What a Topoisomerase-Type Domain Asks of a Small Helical Binder

The target is a Topo IA-type catalytic domain-containing protein from Burkholderia ubonensis.

Target sequence: MCNSEPRLAHTLFSIQREAAVRFRYDPAATLADLHVLYERGLVSYPRTECGYLPDDQFKAAGKLVKALRGVVRVEGAQSFTVNHKFKGPAWNDARVYEHHGISPTPAGTLALVGLSDAQVNLYLLVCEAFLKLFEAPPS
Starting binder, the first incumbent: QEEDDESKREFLRQLERMMRVLGIRLNLLLDEDPEKAAELFKAIVPILKEKAEEYPEFREEIEAMEEAAKEIYKKQ

Co-folded model of the target and the binder:
């Protein structure tokens, strides 16, 4: 398998595609549900073409990685190793334009009541892509 | 009959996914705002007990989800 593409956070297009593949979600409905997640403070702004993330957010990511670890399942992860200190290619200020890649928010919130099944699934897709950014290469 | 079994398994998978989201946010709240973490935890437990009564064929699985949430709350 070719691994030449950098592993990035979701763009709007990539999460719409993944949601269509895994859940058969309509792209317009996916955007609407992502907007609900954004308004509730659960994910960053979803209308982005960029999967890169600002460098200063890497320094703050440790709490988020700790919270995701052991709760988020990554398919095919028999040798998967999460290393919160692994700074992969997604963390790059120079490649961030108007908006950065979609990521889960690091601050806690109680605004979880009434999430639909689709909103739950989309939140986990955002978290899965984010956690994969910390997958260390096999030694 | 096979469609009914698959629908019941899909319900359980989706409930587990919801519990993972709640667990992530519970982990984050425990560090930042323990009062709101307690509020979230208190909201989770009755929901799971109601689901275990509604779907007694999944009682063991749903009770395991409740125990997992309790472990998150006690560890953080």
């Amino acid at each position: 398998m070719c691994n030449s593409e950098p592993r990035l956070a979701h763009t709007l297009f990539s999460i719409q595609r993944e949601a269509a593949v895994r859940f058969r979600y309509d792209p317009a409905a996916t955007l609407a549900d992502l907007h609900v997640l954004y308004e509730r403070g659960l994910v960053s702004y979803p209308r982005t073409e960029c999967g890169y993330l600002p460098d200063d957010q890497f320094k703050a990511a440790g709490k988020l990685v700790k919270a995701l670890r052991g709760v988020v399942r990554v398919e095919g992860a028999q040798s998967f190793t999460v290393n919160h200190k692994f700074k992969g290619p997604a963390w790059n200020d120079a490649r961030v334009y108007e908006h950065h890649g979609i990521s889960p928010t690091p601050a806690g919130t109680l605004a979880l009541v009434g999430l639909s099944d689709a909103q739950v699934n989309l939140y986990l897709l955002v978290c899965e892509a984010f956690l994969k950014l910390f997958e260390a290469p096999p030694s | 009959q096979e469609e009914d079994d698959e629908s019941k398994r899909e319900f359980l998978r989706q409930l587990e996914r919801m519990m993972r989201v709640l667990g992530i946010r519970l982990n984050l709240l425990l560090d930042e705002d323990p009062e709101k973490a307690a509020e979230l935890f208190k909201a989770i437990v009755p929901i799971l007990k109601e689901k275990a009564e509604e779907y007694p064929e999944f009682r063991e699985e749903i009770e395991a989800m409740e125990e997992a949430a309790k472990e998150i709350y006690k560890k953080q």

Every structure here, and every gain, loss or tie, is a computational estimate, not a measurement.

Q: On the binder's helix 1, Ile24 packs against the target's Leu68, Val71 and Tyr123, Leu28 against Leu64, Ala67 and Pro106, and Glu32 against Ala107, with a hydrogen bond to Gly108's backbone. If you tried p.Ile24Pro, p.Leu28Ile and p.Glu32Ala together, what outcome for binding would you anticipate?

A: A decline, and a large one, is predicted. The model finds no dependable placement for the variant, so there are no new contacts to read. Proline disrupts helices, which may be the main problem, but the three mutations were not separated. The incumbent stays.

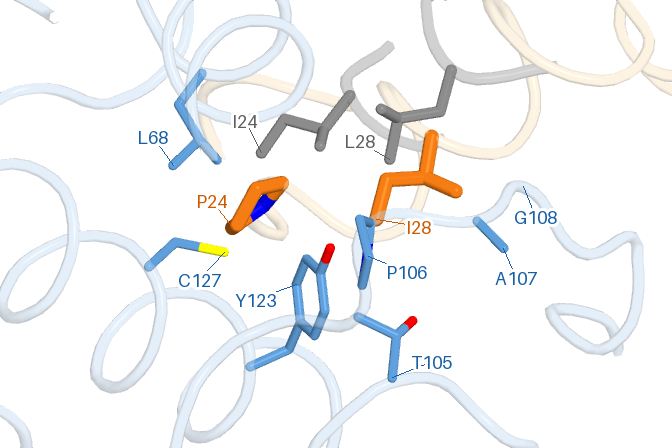
Close-up of p.Ile24Pro and p.Leu28Ile laid onto the earlier design's pose, near target residues Leu68, Pro106 and Tyr123 (old side chains gray, new ones orange, target residues blue). Each close-up shows one of several predicted models, with close polar atoms joined by dashes; a bond that most other predictions lack is treated as absent in the text.

Q: Also on helix 1, Glu16 forms a salt bridge with the target's Arg73, Arg17 packs on Leu124, and Leu28 sits in its pocket of Leu64, Ala67 and Pro106. What's the likely effect of p.Glu16Arg, p.Arg17Met and p.Leu28Tyr?

A: Likely a large loss in binding, by the prediction. Again no reliable pose emerges. One plausible contributor is charge: arginine at 16 would replace an attraction to Arg73 with a repulsion. The starting design remains the incumbent.

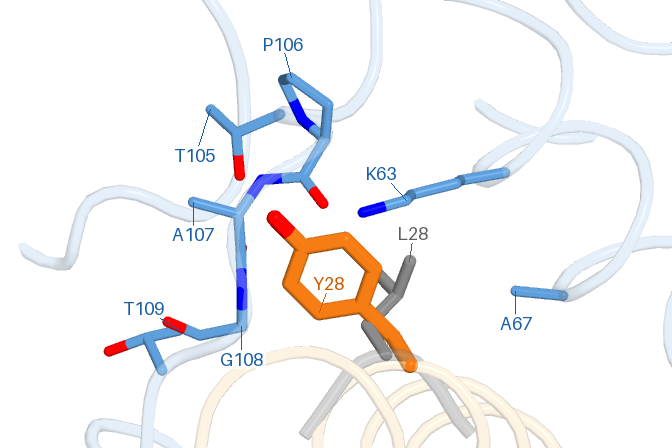
Close-up of p.Leu28Tyr laid onto the earlier design's pose, near target residues Lys63, Ala67 and Pro106.

Q: Binder Arg20 packs on the target's Val71 and Arg73, putting two positive charges close together. Further along helix 1, Leu29 packs on Gly108 and Thr109. Say whether p.Arg20Gln with p.Leu29Tyr hurts or helps the binder's binding to the target.

A: It helps, according to the prediction, and the variant becomes the incumbent. Gln20 keeps Val71, adds Leu124 and hydrogen-bonds to Arg73's backbone. Tyr29 makes only loose contact with the loop from Pro106 to Leu110. Relief of the like charges may explain the gain, though the pair was not split.

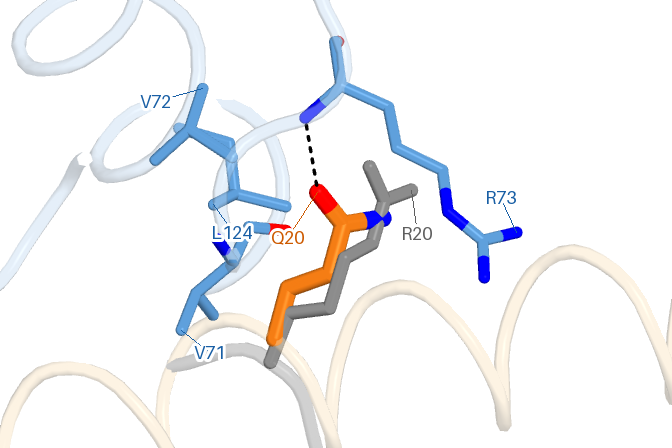
Close-up of p.Arg20Gln, near target residues Val71, Val72, Arg73 and Leu124.

Q: In the new incumbent, Gln20 has the contacts just described, while Leu40 on helix 2 lightly touches the target's Leu110 and Leu112. Should I expect p.Gln20Arg and p.Leu40Ile to boost binding?

A: No, expect a decline; the variant is predicted to be plainly worse. Arg20 keeps Val71 but loses Leu124 and the backbone hydrogen bond, and sits near Arg73's like charge again. Ile40 packs on Leu112. The renewed charge clash is a reasonable suspect, but not an isolated one. The incumbent holds.

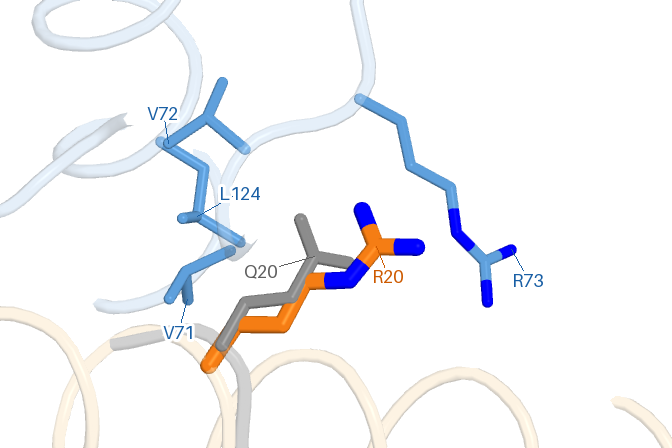
Close-up of p.Gln20Arg, near target residues Val71, Val72, Arg73 and Leu124.

Q: Gln14, near the start of helix 1, packs on the target's Asp117 and hydrogen-bonds to Asn121. Arg25 packs on Leu42 and hydrogen-bonds to Tyr123 and to the backbone of Thr105, Pro106 and Ala107. Tyr29 is still only loosely placed. Does the p.Gln14Arg, p.Arg25Gln, p.Tyr29Leu variant lose affinity for the target?

A: No, it is predicted to gain affinity, and it becomes the incumbent. Arg14 forms a salt bridge with Asp117, a natural match of opposite charges. Gln25 packs on Leu42 and Leu112, keeps Tyr123 and bonds to Thr109's backbone. Leu29, the starting residue restored, packs on Gly108. Which mutation matters most is unknown.

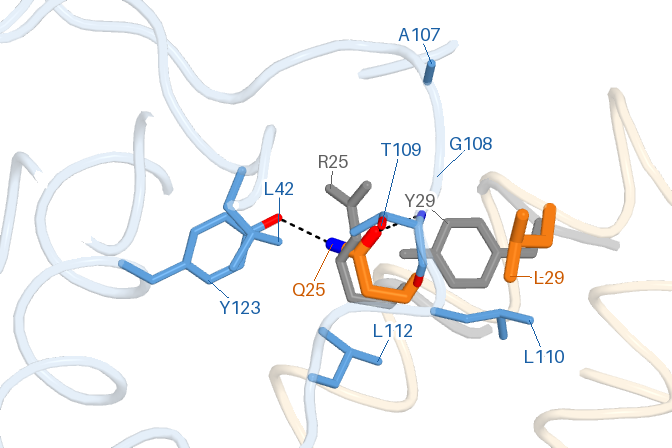
Close-up of p.Arg25Gln and p.Tyr29Leu, near target residues Leu42, Gly108, Thr109, Leu112 and Tyr123.

Q: Gln1, in the binder's leading loop, has no steady target contact. Gln20 now packs on the target's Val71, Arg73 and Leu124 and bonds to Arg73's backbone, and Leu40 packs on Leu112. Does p.Gln1Ser with p.Gln20Arg and p.Leu40Ile leave the binding affinity of the binder intact?

A: Yes, affinity is predicted to stay about the same, so the incumbent is kept. Arg20 again loses Leu124 and the backbone bond and sits near Arg73, while Ile40 shifts to Leu110. The same changes at 20 and 40 accompanied a loss in the previous incumbent; the contacts don't explain why they are tolerated here.

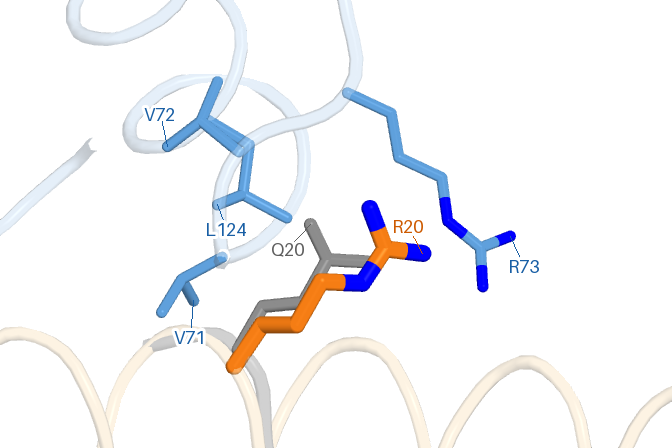
Close-up of p.Gln20Arg, near target residues Val71, Val72, Arg73 and Leu124.

Q: Met18 on helix 1 packs on the target's Val120. Gln20 is as before, and Asn27 packs on Ala67 and hydrogen-bonds to its backbone. If you tried p.Met18Arg, p.Gln20Arg and p.Asn27Phe in the binder, what outcome for binding would you anticipate?

A: Essentially no change is predicted, and the incumbent stays. Arg18 keeps Val120 while adding a salt bridge with Asp117 and a hydrogen bond to Leu115's backbone. Arg20 loses its backbone bond, and Phe27 trades its own for packing on Lys66 and Ala67. New contacts may simply be offsetting lost ones.

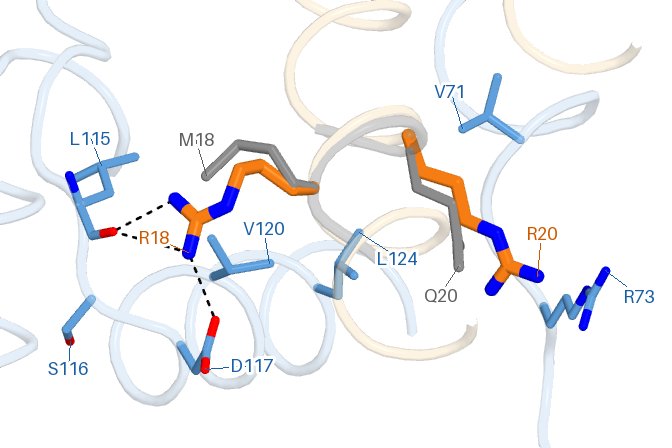
Close-up of p.Met18Arg and p.Gln20Arg, near target residues Val71, Arg73, Leu115, Asp117 and Val120.

Q: Lys36 and Glu39, both on helix 2, pack on the target's Leu110; Met18 packs on Val120. What's the likely effect of p.Met18Arg, p.Lys36Ala and p.Glu39Arg?

A: Likely no real change, by the prediction, so the incumbent is not replaced. Arg18 makes the same contacts with Asp117, Leu115 and Val120 as in the last round. Ala36 still packs on Leu110, but Arg39 only grazes it, and Leu40 loses Leu112. Any benefit from Arg18's added polar contacts may be cancelled by the weaker helix 2 contacts.

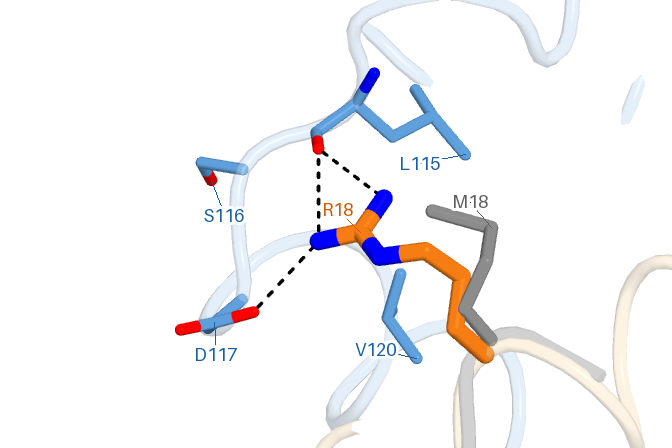
Close-up of p.Met18Arg, near target residues Leu115, Ser116, Asp117 and Val120.

Q: Arg14 holds its salt bridge with the target's Asp117. Gln20 bonds to Arg73's backbone, and Gln25 packs on Leu42 and Leu112 while bonding to Tyr123 and Thr109's backbone. Say whether p.Arg14Asn, p.Gln20Phe and p.Gln25Trp hurt or help the binder's binding to the target.

A: They hurt, with a large predicted loss, and the incumbent stands. No trustworthy pose results. Phenylalanine has no polar side-chain group to replace glutamine's hydrogen bond, and tryptophan is much bulkier than glutamine; either could contribute, but the round cannot say which mutation does the damage.

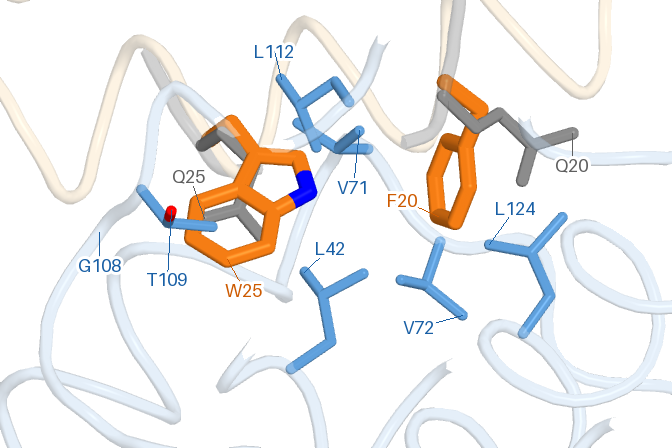
Close-up of p.Gln20Phe and p.Gln25Trp laid onto the earlier design's pose, near target residues Leu42, Val71, Thr109, Leu112 and Leu124.

Q: Met18 packs on the target's Val120, Gln20 spans Val71, Arg73 and Leu124, and Leu29 packs on Gly108. Should I expect p.Met18Tyr, p.Gln20Gly and p.Leu29Val to boost binding?

A: No, expect a large decline, on the prediction. Tyr18 keeps Val120 and adds a hydrogen bond to Leu112's backbone, and Val29 still packs on Gly108. Gly20, however, barely reaches Val71. Having no side chain, glycine cannot replace glutamine's contacts, which is a likely part of the loss. The incumbent remains.

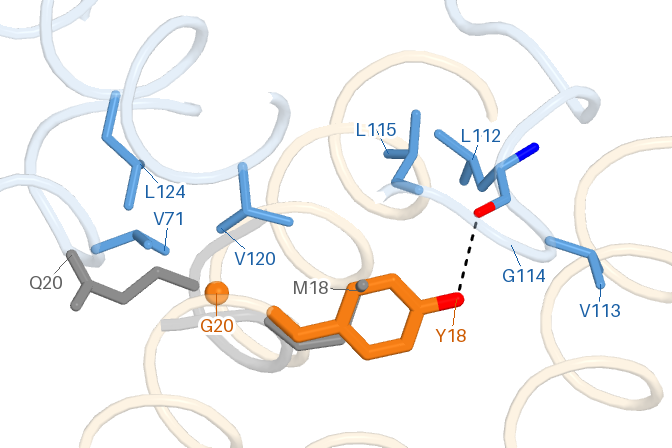
Close-up of p.Met18Tyr and p.Gln20Gly, near target residues Val71, Leu112, Leu115, Val120 and Leu124.

Q: Ile24 fills a greasy patch formed by the target's Leu68, Val71, Val72 and Tyr123, and Lys36 packs on Leu110. Does the p.Ile24Ala, p.Lys36Thr variant lose affinity for the target?

A: Yes, a large loss of affinity is predicted, and the incumbent is retained. Ala24 touches only Tyr123, and Thr36 moves to Gly108. Gln25 picks up bonds to the backbone of Thr105 and Ala107 but loses the one to Thr109. Alanine is probably too small to fill the patch, though Lys36 changed as well.

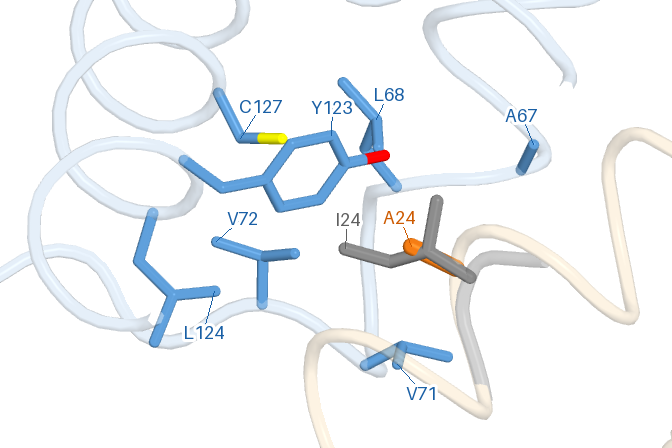
Close-up of p.Ile24Ala, near target residues Leu68, Val71, Val72 and Tyr123.

Q: Lys36 packs on the target's Leu110, whereas Met65, on helix 3, has no steady contact with the target. Does p.Lys36Ala with p.Met65Ile leave the binding affinity of the binder intact?

A: No, affinity is predicted to drop by a large margin, so the incumbent stays. Yet Ala36 still packs on Leu110, Ile65 remains away from the target, and Glu32 even gains packing on Lys63. The contacts don't explain this result. The same alanine was tolerated earlier alongside other mutations.

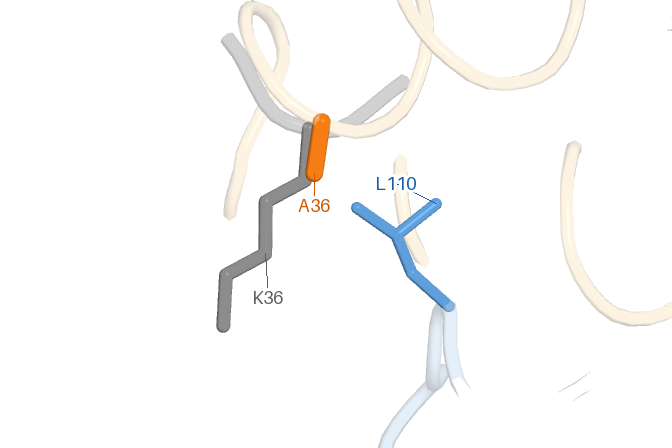
Close-up of p.Lys36Ala, near target residue Leu110.

Q: Gln25 packs on the target's Leu42 and Leu112 and bonds to Tyr123 and Thr109's backbone; Asp31, late in helix 1, lightly touches Lys63 and Lys66. If you tried p.Gln25Phe and p.Asp31Tyr, what outcome for binding would you anticipate?

A: A large decline is predicted, with no dependable pose, and the incumbent is unchanged. Phenylalanine cannot make glutamine's side-chain hydrogen bonds, a likely handicap at 25. Losing Asp31's negative charge near two lysines might also matter.

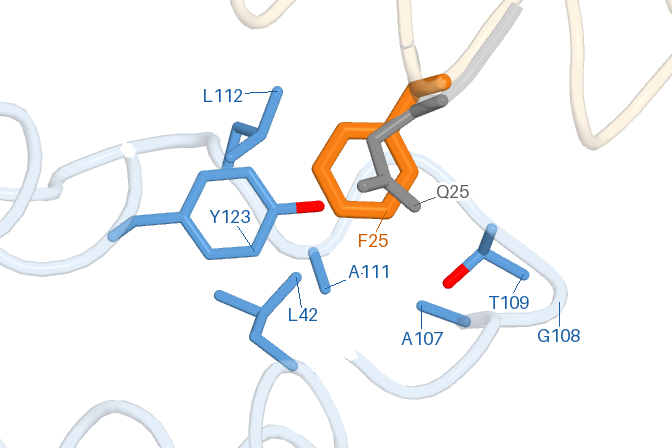
Close-up of p.Gln25Phe, near target residues Leu42, Thr109, Leu112 and Tyr123.

Q: Gln25 makes those same contacts, and Ala43 on helix 2 has no steady target contact. What's the likely effect of p.Gln25Leu and p.Ala43Glu?

A: Likely a large loss in binding, as predicted. Leu25 packs only on Leu112, losing Leu42 and both hydrogen bonds, while Glu43 grazes Leu110. Leu28 and Lys36 also lose contacts. Leucine's inability to hydrogen-bond through its side chain is a likely factor, with Glu43 a possible accomplice. The incumbent holds.

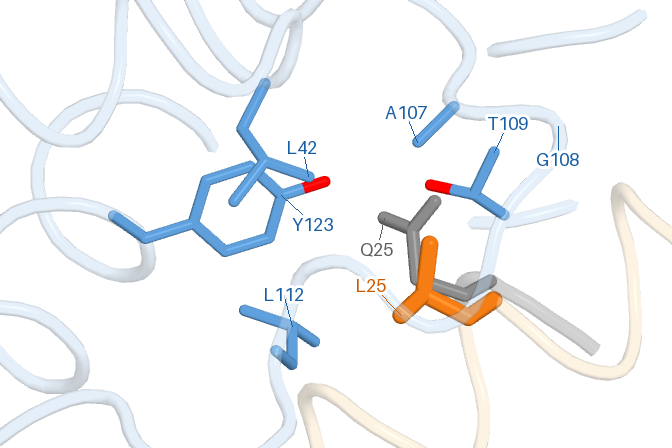
Close-up of p.Gln25Leu, near target residues Leu42, Thr109, Leu112 and Tyr123.

Q: Gly23, on helix 1, brushes the target's Val71, and Asn27 packs on Ala67 and bonds to its backbone. Say whether p.Gly23Arg and p.Asn27Phe hurt or help the binder's binding to the target.

A: Neither; binding is predicted to be about the same, and the incumbent is kept. Arg23 packs on Val71, and Phe27 packs on Lys66 and Ala67. In exchange, Val21 loses Val120 and Ile24 loses Val72. Added packing probably balances what is lost.

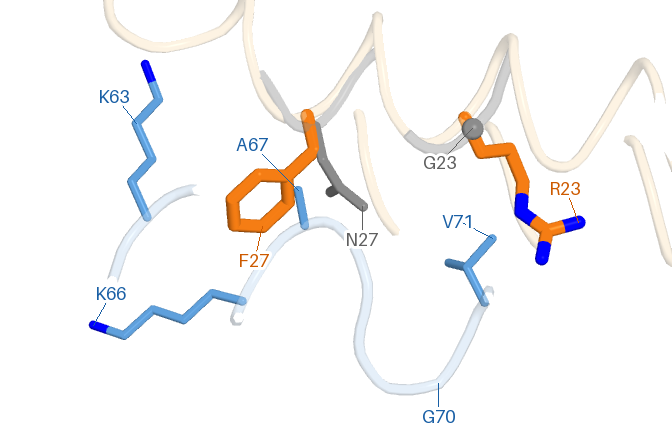
Close-up of p.Gly23Arg and p.Asn27Phe, near target residues Lys66, Ala67 and Val71.

Q: Asn27 has the same contacts with the target's Ala67, and Glu32 lightly touches Ala107 and Gly108. Should I expect p.Asn27Tyr and p.Glu32Met to boost binding?

A: No, expect a large decline, by the prediction. No reliable pose is found, so the contacts can't explain it. Phenylalanine was tolerated at 27, so an aromatic ring there is not an obvious culprit; tyrosine's hydroxyl, the loss of Glu32, or both could be involved. The incumbent stays.

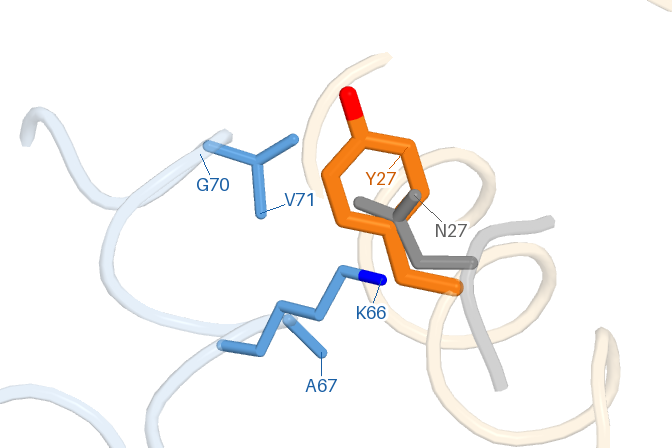
Close-up of p.Asn27Tyr, near target residues Lys66, Ala67, Gly70 and Val71.

Q: Gln20 spans the target's Val71, Arg73 and Leu124, Leu29 packs on Gly108, and Glu32 lies loosely against Ala107 and Gly108. Does the p.Gln20Asn, p.Leu29Trp, p.Glu32Gln variant lose affinity for the target?

A: Yes, a large loss is predicted, again without a dependable pose. Asparagine is shorter than glutamine and tryptophan far bulkier than leucine, so poor fit at either position is plausible, but the mutations were not separated. The incumbent is unchanged.

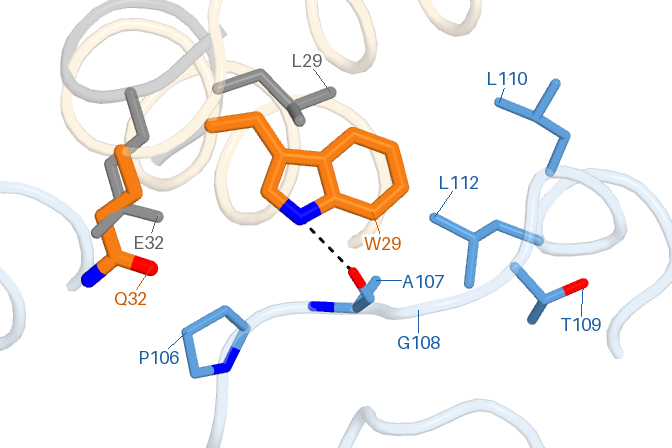
Close-up of p.Leu29Trp and p.Glu32Gln, near target residues Pro106, Gly108, Thr109 and Leu110.

The overall best is therefore the variant from the fifth round, predicted to be far better than the start. It differs by p.Gln14Arg, p.Arg20Gln and p.Arg25Gln.

Final binder: QEEDDESKREFLRRLERMMQVLGIQLNLLLDEDPEKAAELFKAIVPILKEKAEEYPEFREEIEAMEEAAKEIYKKQ

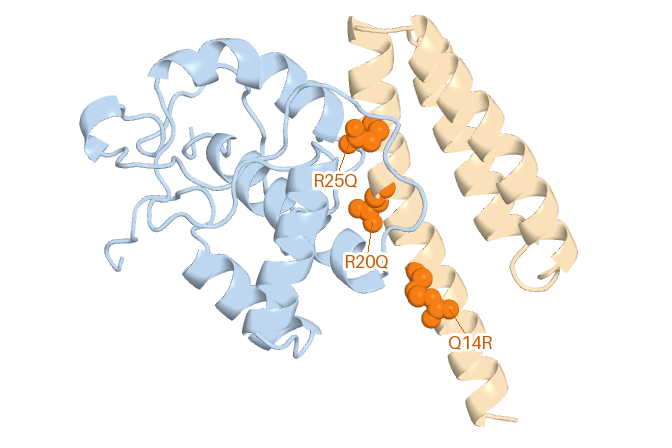
The whole final complex, with the target pale blue, the binder pale orange and the side chains that differ from the start shown as orange spheres.

What does this target want from a binder? The predictions favor one helix carrying most of the interface, with a second helix adding contacts at Leu110 and Leu112. At 24, keep a greasy side chain large enough to fill the patch around Leu68, Val71 and Tyr123; the variants with alanine and proline both fare far worse. Leucine at 28 suits its greasy pocket, and both variants that replace it fail, though always in company.

Glutamine is the favored choice at 20 and 25, where it combines packing with hydrogen bonds. At 25, avoid leucine, phenylalanine and tryptophan. At 20, arginine is sometimes tolerated, while the variants with glycine, asparagine or phenylalanine all do badly. Near Asp117, positive charge fits: arginine at 14 came with a gain, and arginine at 18 was neutral. Glutamate at 16 pairs sensibly with Arg73.

Position 27 accepts asparagine or phenylalanine, and leucine is the safer choice at 29. Keep Glu32 too, since every variant without it does far worse, although it was never changed alone. Most of these mutations came in groups, so treat each lesson as a lead to test singly.